Client: The target is glucose-inhibited division protein B from Thioalkalivibrio: MQAERIRHAGPALAGALLGLVLMACGGETTAPVTLDQLSSSAAEFDGEMVEVTGRVQSFDDPRHYWIEDHPRNRVAISPDAAVADRVGEEVRLVGRFSYDPESGRSLEVNAEATAAANASH

The starting antibody Fv is: VH: QVQLVQSGAEVKKPGASVKVSCKAFGYTFTSYFIHWVRQAPGQGLEWVGWIRPHNGETNYAQKFQGRVTMTRDTSISTAYMELSRLRSDDTAVYYCARESPFLDNFDIWGQGTMVTVSS VL: DIQMTQSPSSVSASVGDRVTIACRASESIGEALNWYQQRPGKAPQLLIYAAKSLQSGVPSRFSGSGSGTDFTLTINSLQPEDFATYYCQQYRSDNLTFGGGTKLEIK

Predicted complex (target, then binder):
């Protein structure tokens, strides 16, 4: 099981659009990235909300899913439900990226943000 | 214990082929890439290619295109590298190594297989 | 192909010394760099990954630094078991490449 961390001061900025609810600390925005960037600069993106595109692949035993764009640039996906019915498809996902020293690169998909990102295209 | 165990040393003549095996123990073979890396005597490390064991997909260094074939048998958790039309400068220790799929590093290496090509 | 150049090709040092080994990429690779240690007659072993992260079980006297094109492996307070050859390796491209190696010898 992956460890989780809570960070509030992300590098992203979600503009202060209507005032008081956003507080003076600014907001968090989603950085569009490539799988190549996540592979070559994983530590830079650890804990960040990212938008990334890749092709869904899976293994059995144990069952798990990832996205990839080159044979080597892979990011594990959770929860399974985010991609389980899309194996073989190119998908655009939004979620919190993590780079764990033991389990590697992973993305915890935010379903609402993913739907919003796909609707705007 | 996680390990990769390779086949024994080989002596070949120029023009022959060699097939080296790499058997995986202690982990799910189809969940990791297997890379092949060689080292000529007194020289540095040279990447040969990788195979993705679950589907057999391969990627070879340009230098070896047309001479190397990487295969696997998932029923016995074994990867193979075959190098054809051998030359004396193919004399090297050939290593297999597994790549952690989400870390991009070679965390486990086989013991190496010495391949000697001499006339 | 991305060429990796290590310097020096060899270095003589004594137990207790501090040694630095350089690795330069022919184009930017971000932090997509691993360091391996190879003792004579043995397979290489992963030492540092992602330019700066120590592999489990590696002593804290080893450290990695750099990004882009210029990288350094530092060994503080050399121990007898550190006399080996060190290789950098990039994984930014599909065609993986190693540096030429740096042999660390006893002075």

Where do they meet?

Consultant: Numbering each chain sequentially, heavy-chain CDR3 lies against target W66, R72 to A76 and Y99 to R105, while the light chain reaches the target helix around D36 and S40. All structures and binding changes here are computed predictions, not measurements.

Client: What happens to binding with heavy-chain P101->V/light-chain D94->Y? Both sit in CDR3 loops, the proline against target R74, the aspartate grazing target H70 and R72.

Consultant: It likely goes down, so the start remains the parent. The variant has no reliable modelled pose to explain why.

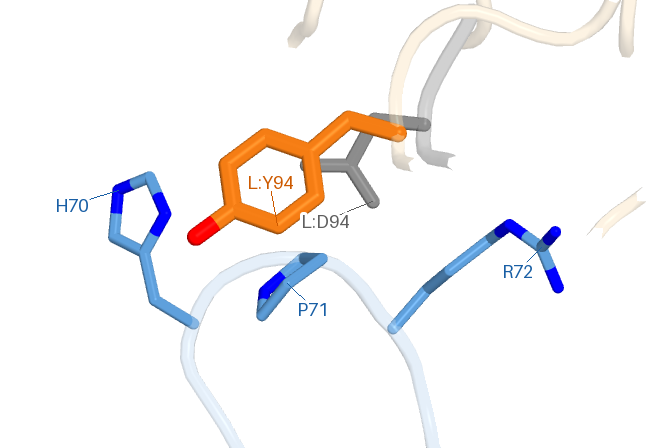
Light-chain D94->Y near target H70, P71 and R72, with the old side chain gray, the new orange and the target blue. The close-ups each come from a single predicted structure, whose polar contacts are dashed; the text goes by what most predictions agree on, which may be fewer bonds.

Client: Does heavy-chain T28->Y/light-chain Y49->M favour binding? The CDR1 threonine brushes target D61; the framework tyrosine rests on target P101 and hydrogen-bonds to its backbone.

Consultant: It is predicted to favour it greatly, and becomes the parent. Heavy-chain Y28 covers target D61 and P62, while light-chain M49 keeps the packing without the hydrogen bond. The added ring surface may help, though neither mutation is isolated.

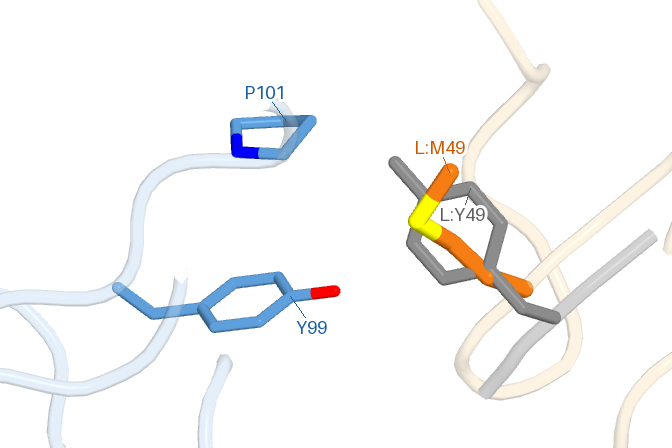
Light-chain Y49->M near target Y99 and P101.

Client: Suppose heavy-chain E99->Q replaced the CDR3 glutamate paired with target R74. Would this be a poorer binder?

Consultant: Yes, a poorer one is predicted. Glutamine holds no steady contact, suggesting that this arginine-rich patch needs the negative charge here.

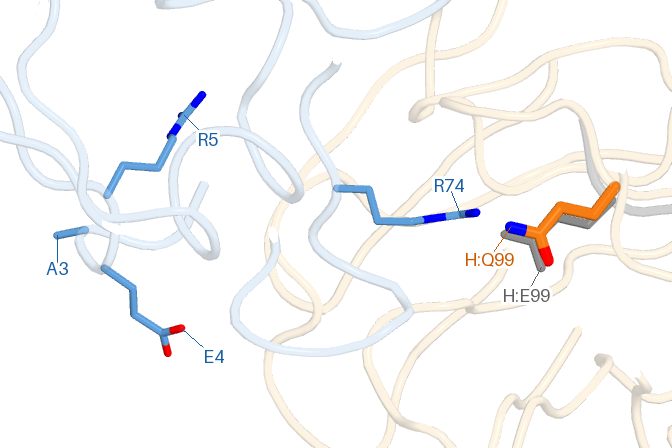
Heavy-chain E99->Q near target R74.

Client: What happens with heavy-chain F33->H/light-chain I29->T? These CDR1 residues skim target R74 and S40, respectively.

Consultant: Binding likely drops sharply. Histidine gains a hydrogen bond and packing with target R74, and threonine still skims S40, so the contacts don't explain the loss.

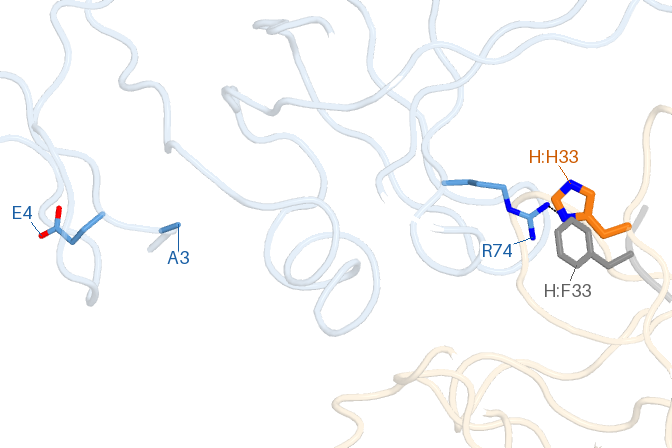
Heavy-chain F33->H near target R74.

Client: Does heavy-chain P101->L favour binding or disfavour it? In this parent, the proline just reaches target S103.

Consultant: The prediction is that it disfavours it. Leucine only grazes target H64, R74 and S103, and heavy-chain S31 loses its hydrogen bond to target D61. Proline's rigidity may be shaping the loop.

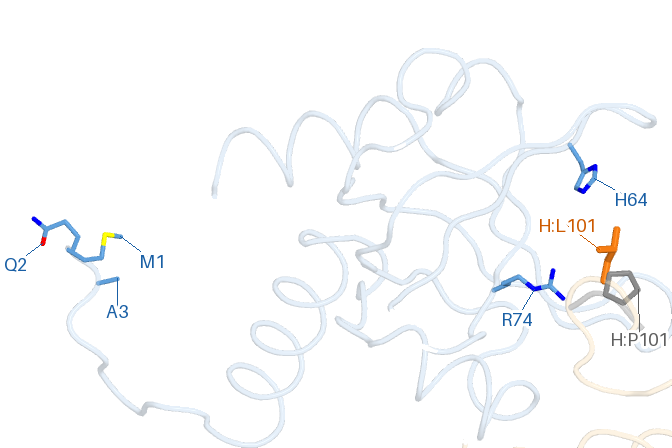
Heavy-chain P101->L near target H64 and R74.

Client: Would heavy-chain L103->F/light-chain L96->G make a poorer binder? The first CDR3 leucine nestles against target Y99, P101, E102 and G104; the second has no steady partner.

Consultant: Yes, likely a much poorer one. The pose shifts, phenylalanine sits on target E102 to G104, and heavy-chain F102 loses packing against target R74 and G104. The ring may be too bulky, or glycine may loosen its loop.

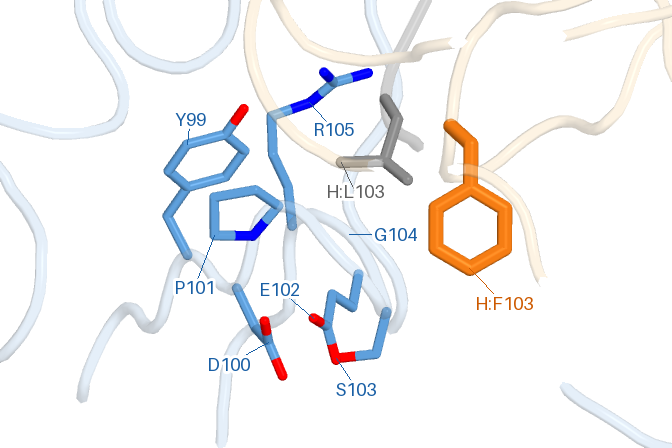
Heavy-chain L103->F near target Y99 to R105.

Client: What happens with heavy-chain H35->E/light-chain E31->F, both in CDR1? The histidine lacks a stable contact; the glutamate shares a backbone hydrogen bond with target S40.

Consultant: Binding likely stays put, and so does the parent. Heavy-chain E35 pairs with target R72, while light-chain F31 keeps the backbone bond and meets target S41 and E44. The cost of burying a charge may offset these additions.

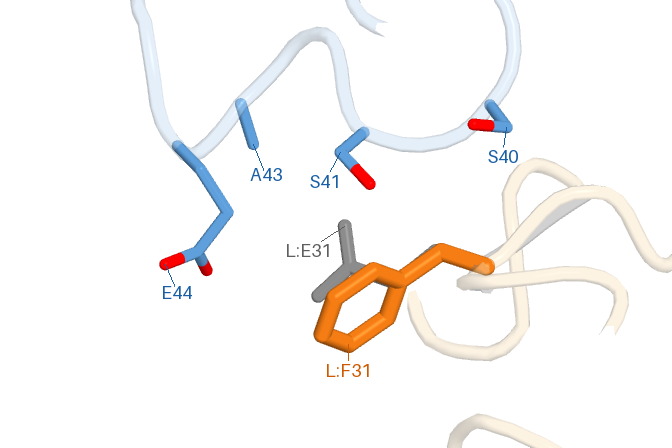
Light-chain E31->F near target S40, S41 and E44.

Client: Does heavy-chain L103->F/light-chain Y91->R favour binding? The leucine lies along target Y99 to G104, and the CDR3 tyrosine brushes target S39.

Consultant: It is predicted to disfavour it strongly. Arginine hydrogen-bonds to target S39 but approaches the positive R105, and phenylalanine gives up the leucine's packing. Repulsion and poor fit could both contribute.

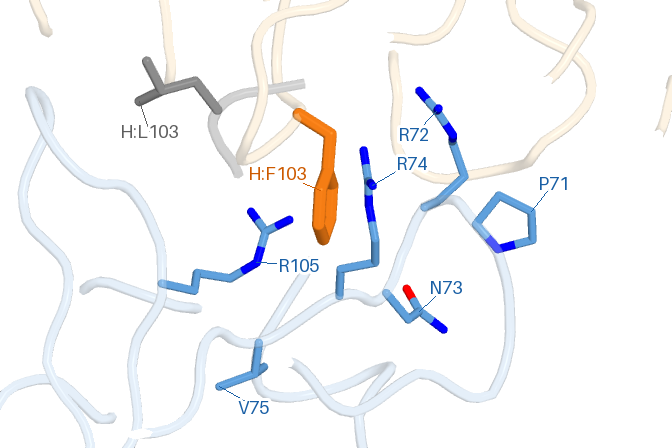
Heavy-chain L103->F near target P71 to V75 and R105, with the old binder laid onto the new pose.

Client: Would heavy-chain E57->Y/light-chain S28->D make a poorer binder? The CDR2 glutamate forms a salt bridge with target R72; the CDR1 serine has no regular contact.

Consultant: Yes, a poorer one is expected. Neither replacement engages the target steadily, so the lost salt bridge is a plausible cause.

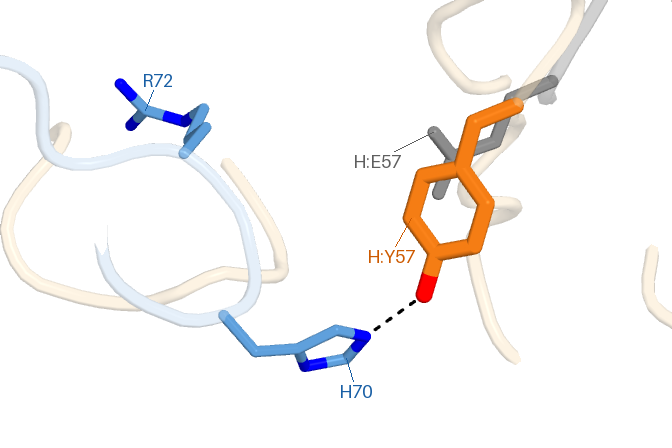
Heavy-chain E57->Y near target H70 and R72.

Client: What happens with heavy-chain H54->D, where the CDR2 histidine leans on target F59?

Consultant: Binding likely goes up, and this becomes the parent. Aspartate hardly reaches F59, but heavy-chain R52 trades target E68 for P71, and heavy-chain P101 gains contacts with target R74 and R105. The acid may ease repulsion between heavy-chain R52 and target R74.

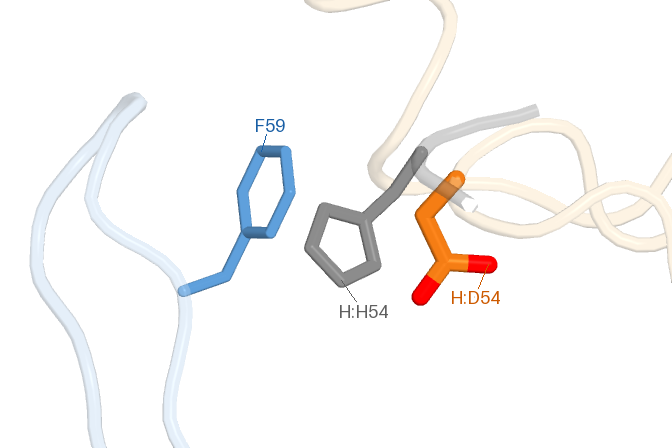
Heavy-chain H54->D near target F59.

Client: Does heavy-chain D54->I/light-chain E31->K favour binding? The aspartate grazes target F59; the glutamate hydrogen-bonds to the backbone of target S40 and A43.

Consultant: It likely disfavours it heavily, although isoleucine packs against F59 and lysine forms a salt bridge with target E44. Removing two acids near an arginine-rich site may outweigh both.

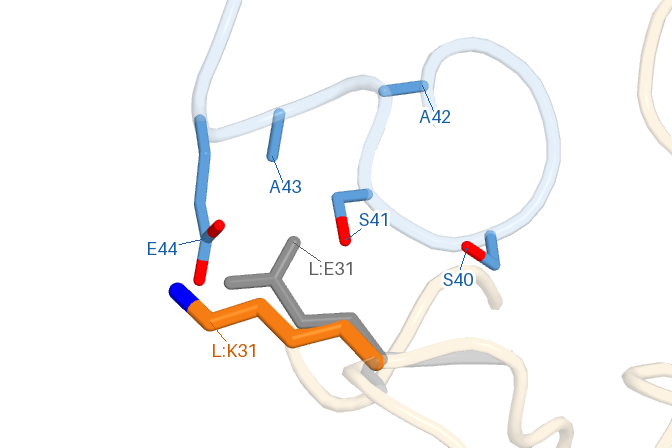
Light-chain E31->K near target S40 to E44.

Client: Would heavy-chain D104->N/light-chain I29->L make a poorer binder? The CDR3 aspartate has salt bridges to target R72 and R105; the isoleucine skims target S40.

Consultant: No, a far better one is predicted, and it is carried forward as the parent. Asparagine hydrogen-bonds to R105 and the backbone of R72, while leucine still skims S40. A neutral amide may be easier to bury here, but this step cannot separate the two mutations.

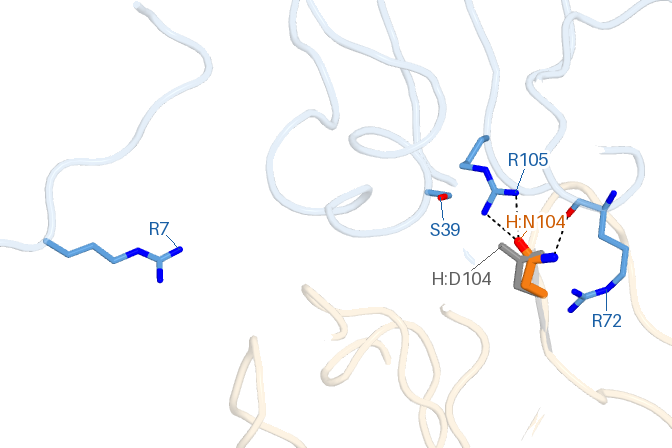
Heavy-chain D104->N near target R72 and R105.

Client: What happens with light-chain R92->K/D94->Y in CDR3? The arginine pairs with target D36 and rests on S40; the aspartate now pairs with target R72 and rests on H70.

Consultant: Binding likely falls steeply. Lysine retains both partners, whereas tyrosine swaps the salt bridge for packing against target P71 and R72 and a hydrogen bond to H70's backbone. The missing charge may matter most, though lysine could contribute.

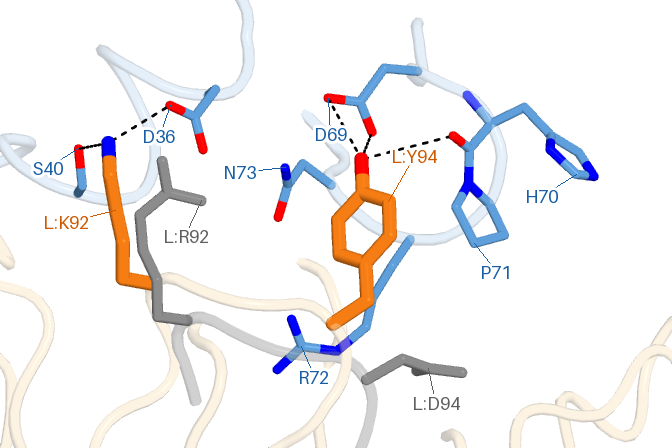
Light-chain R92->K/D94->Y near target D36, S40 and H70 to R72.

Client: Does heavy-chain L103->V/light-chain G30->D favour binding or disfavour it? The leucine covers target Y99 and P101 to G104; the CDR1 glycine brushes target S40.

Consultant: Neither, the prediction suggests, so the parent stays. Valine makes only glancing contacts, while aspartate packs against S40 and hydrogen-bonds to it. A loss and a gain may cancel.

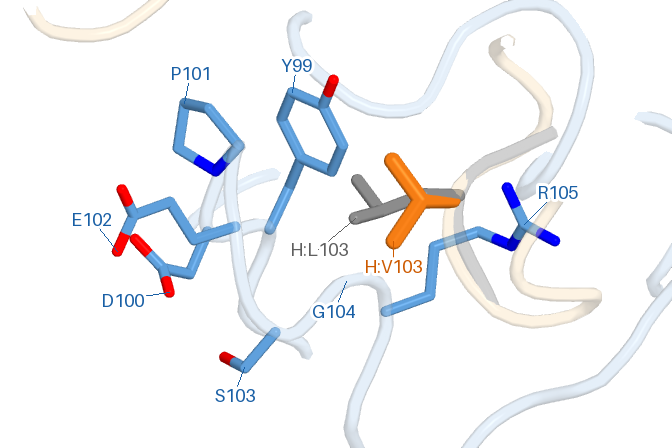
Heavy-chain L103->V near target Y99 to R105.

Client: Would heavy-chain P101->G/light-chain R92->F make a poorer binder? The proline now lies against target R72 and R74, its backbone bonding to R74 and R105; the arginine holds target D36 and S40.

Consultant: Yes, likely a far poorer one. Glycine keeps the backbone bonds without the packing, and phenylalanine keeps S40 without the D36 salt bridge. A floppier loop and a lost charge pair are both plausible costs.

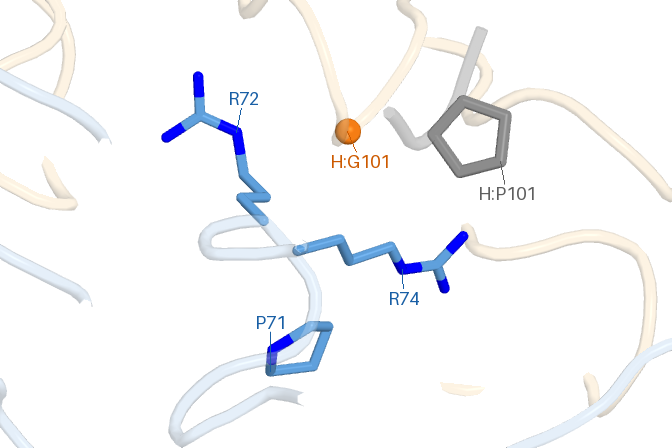
Heavy-chain P101->G near target P71, R72 and R74.

Client: What happens with heavy-chain T30->S/P101->L? The CDR1 threonine touches target F59, and the proline holds target R72, R74 and R105.

Consultant: Binding likely goes down a long way. Serine lets go of F59, and leucine loses the backbone bonds, merely grazing target H64 and R74. This again suggests that proline sets the loop's shape, although the serine may add to the loss.

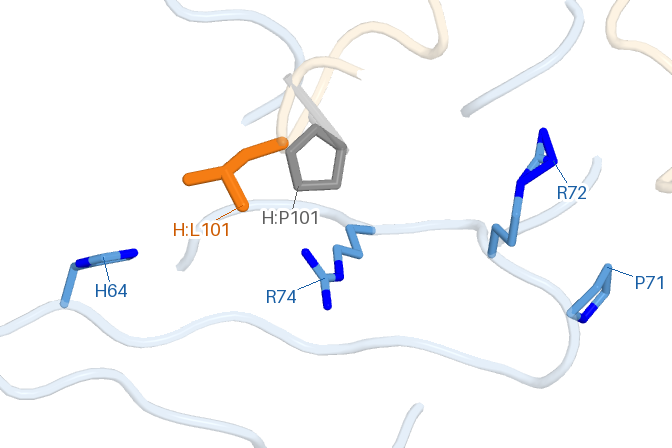
Heavy-chain P101->L near target H64, P71, R72 and R74.

Client: Which design ranks highest overall?

Consultant: The one with heavy-chain T28->Y/H54->D/D104->N and light-chain I29->L/Y49->M. It has a confidently modelled interface and is predicted to bind far better than the start: VH: QVQLVQSGAEVKKPGASVKVSCKAFGYYFTSYFIHWVRQAPGQGLEWVGWIRPDNGETNYAQKFQGRVTMTRDTSISTAYMELSRLRSDDTAVYYCARESPFLNNFDIWGQGTMVTVSS VL: DIQMTQSPSSVSASVGDRVTIACRASESLGEALNWYQQRPGKAPQLLIMAAKSLQSGVPSRFSGSGSGTDFTLTINSLQPEDFATYYCQQYRSDNLTFGGGTKLEIK

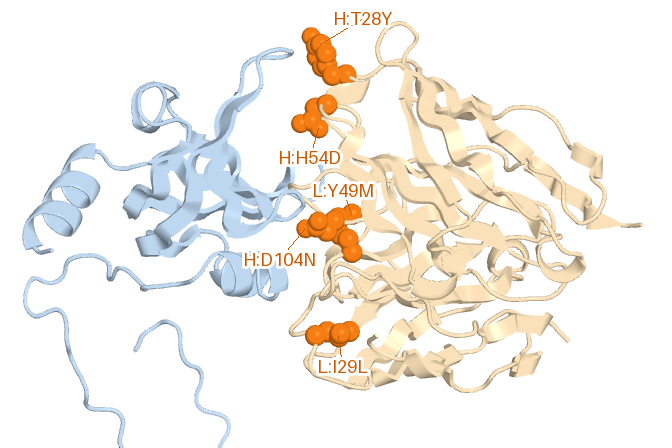
The whole complex, with the target pale blue, the binder pale orange and side chains that differ from the start as orange spheres.

Client: What does this target want from a binder?

Consultant: The predictions favour a heavy-chain CDR3 with rigid proline at 101, phenylalanine at 102 against target W66 and its neighbours (never varied), and an aliphatic residue at 103. Around the target's arginines, they favour acids at heavy-chain 54 and 99, and probably at heavy-chain 57 and light-chain 94.

From paired mutations only, they also favour neutral asparagine at heavy-chain 104, tyrosine at heavy-chain 28, leucine and methionine at light-chain 29 and 49, and arginine at light-chain 92 facing target D36.

They argue against replacing heavy-chain P101, putting phenylalanine at heavy-chain 103, or trading those acids for extra packing.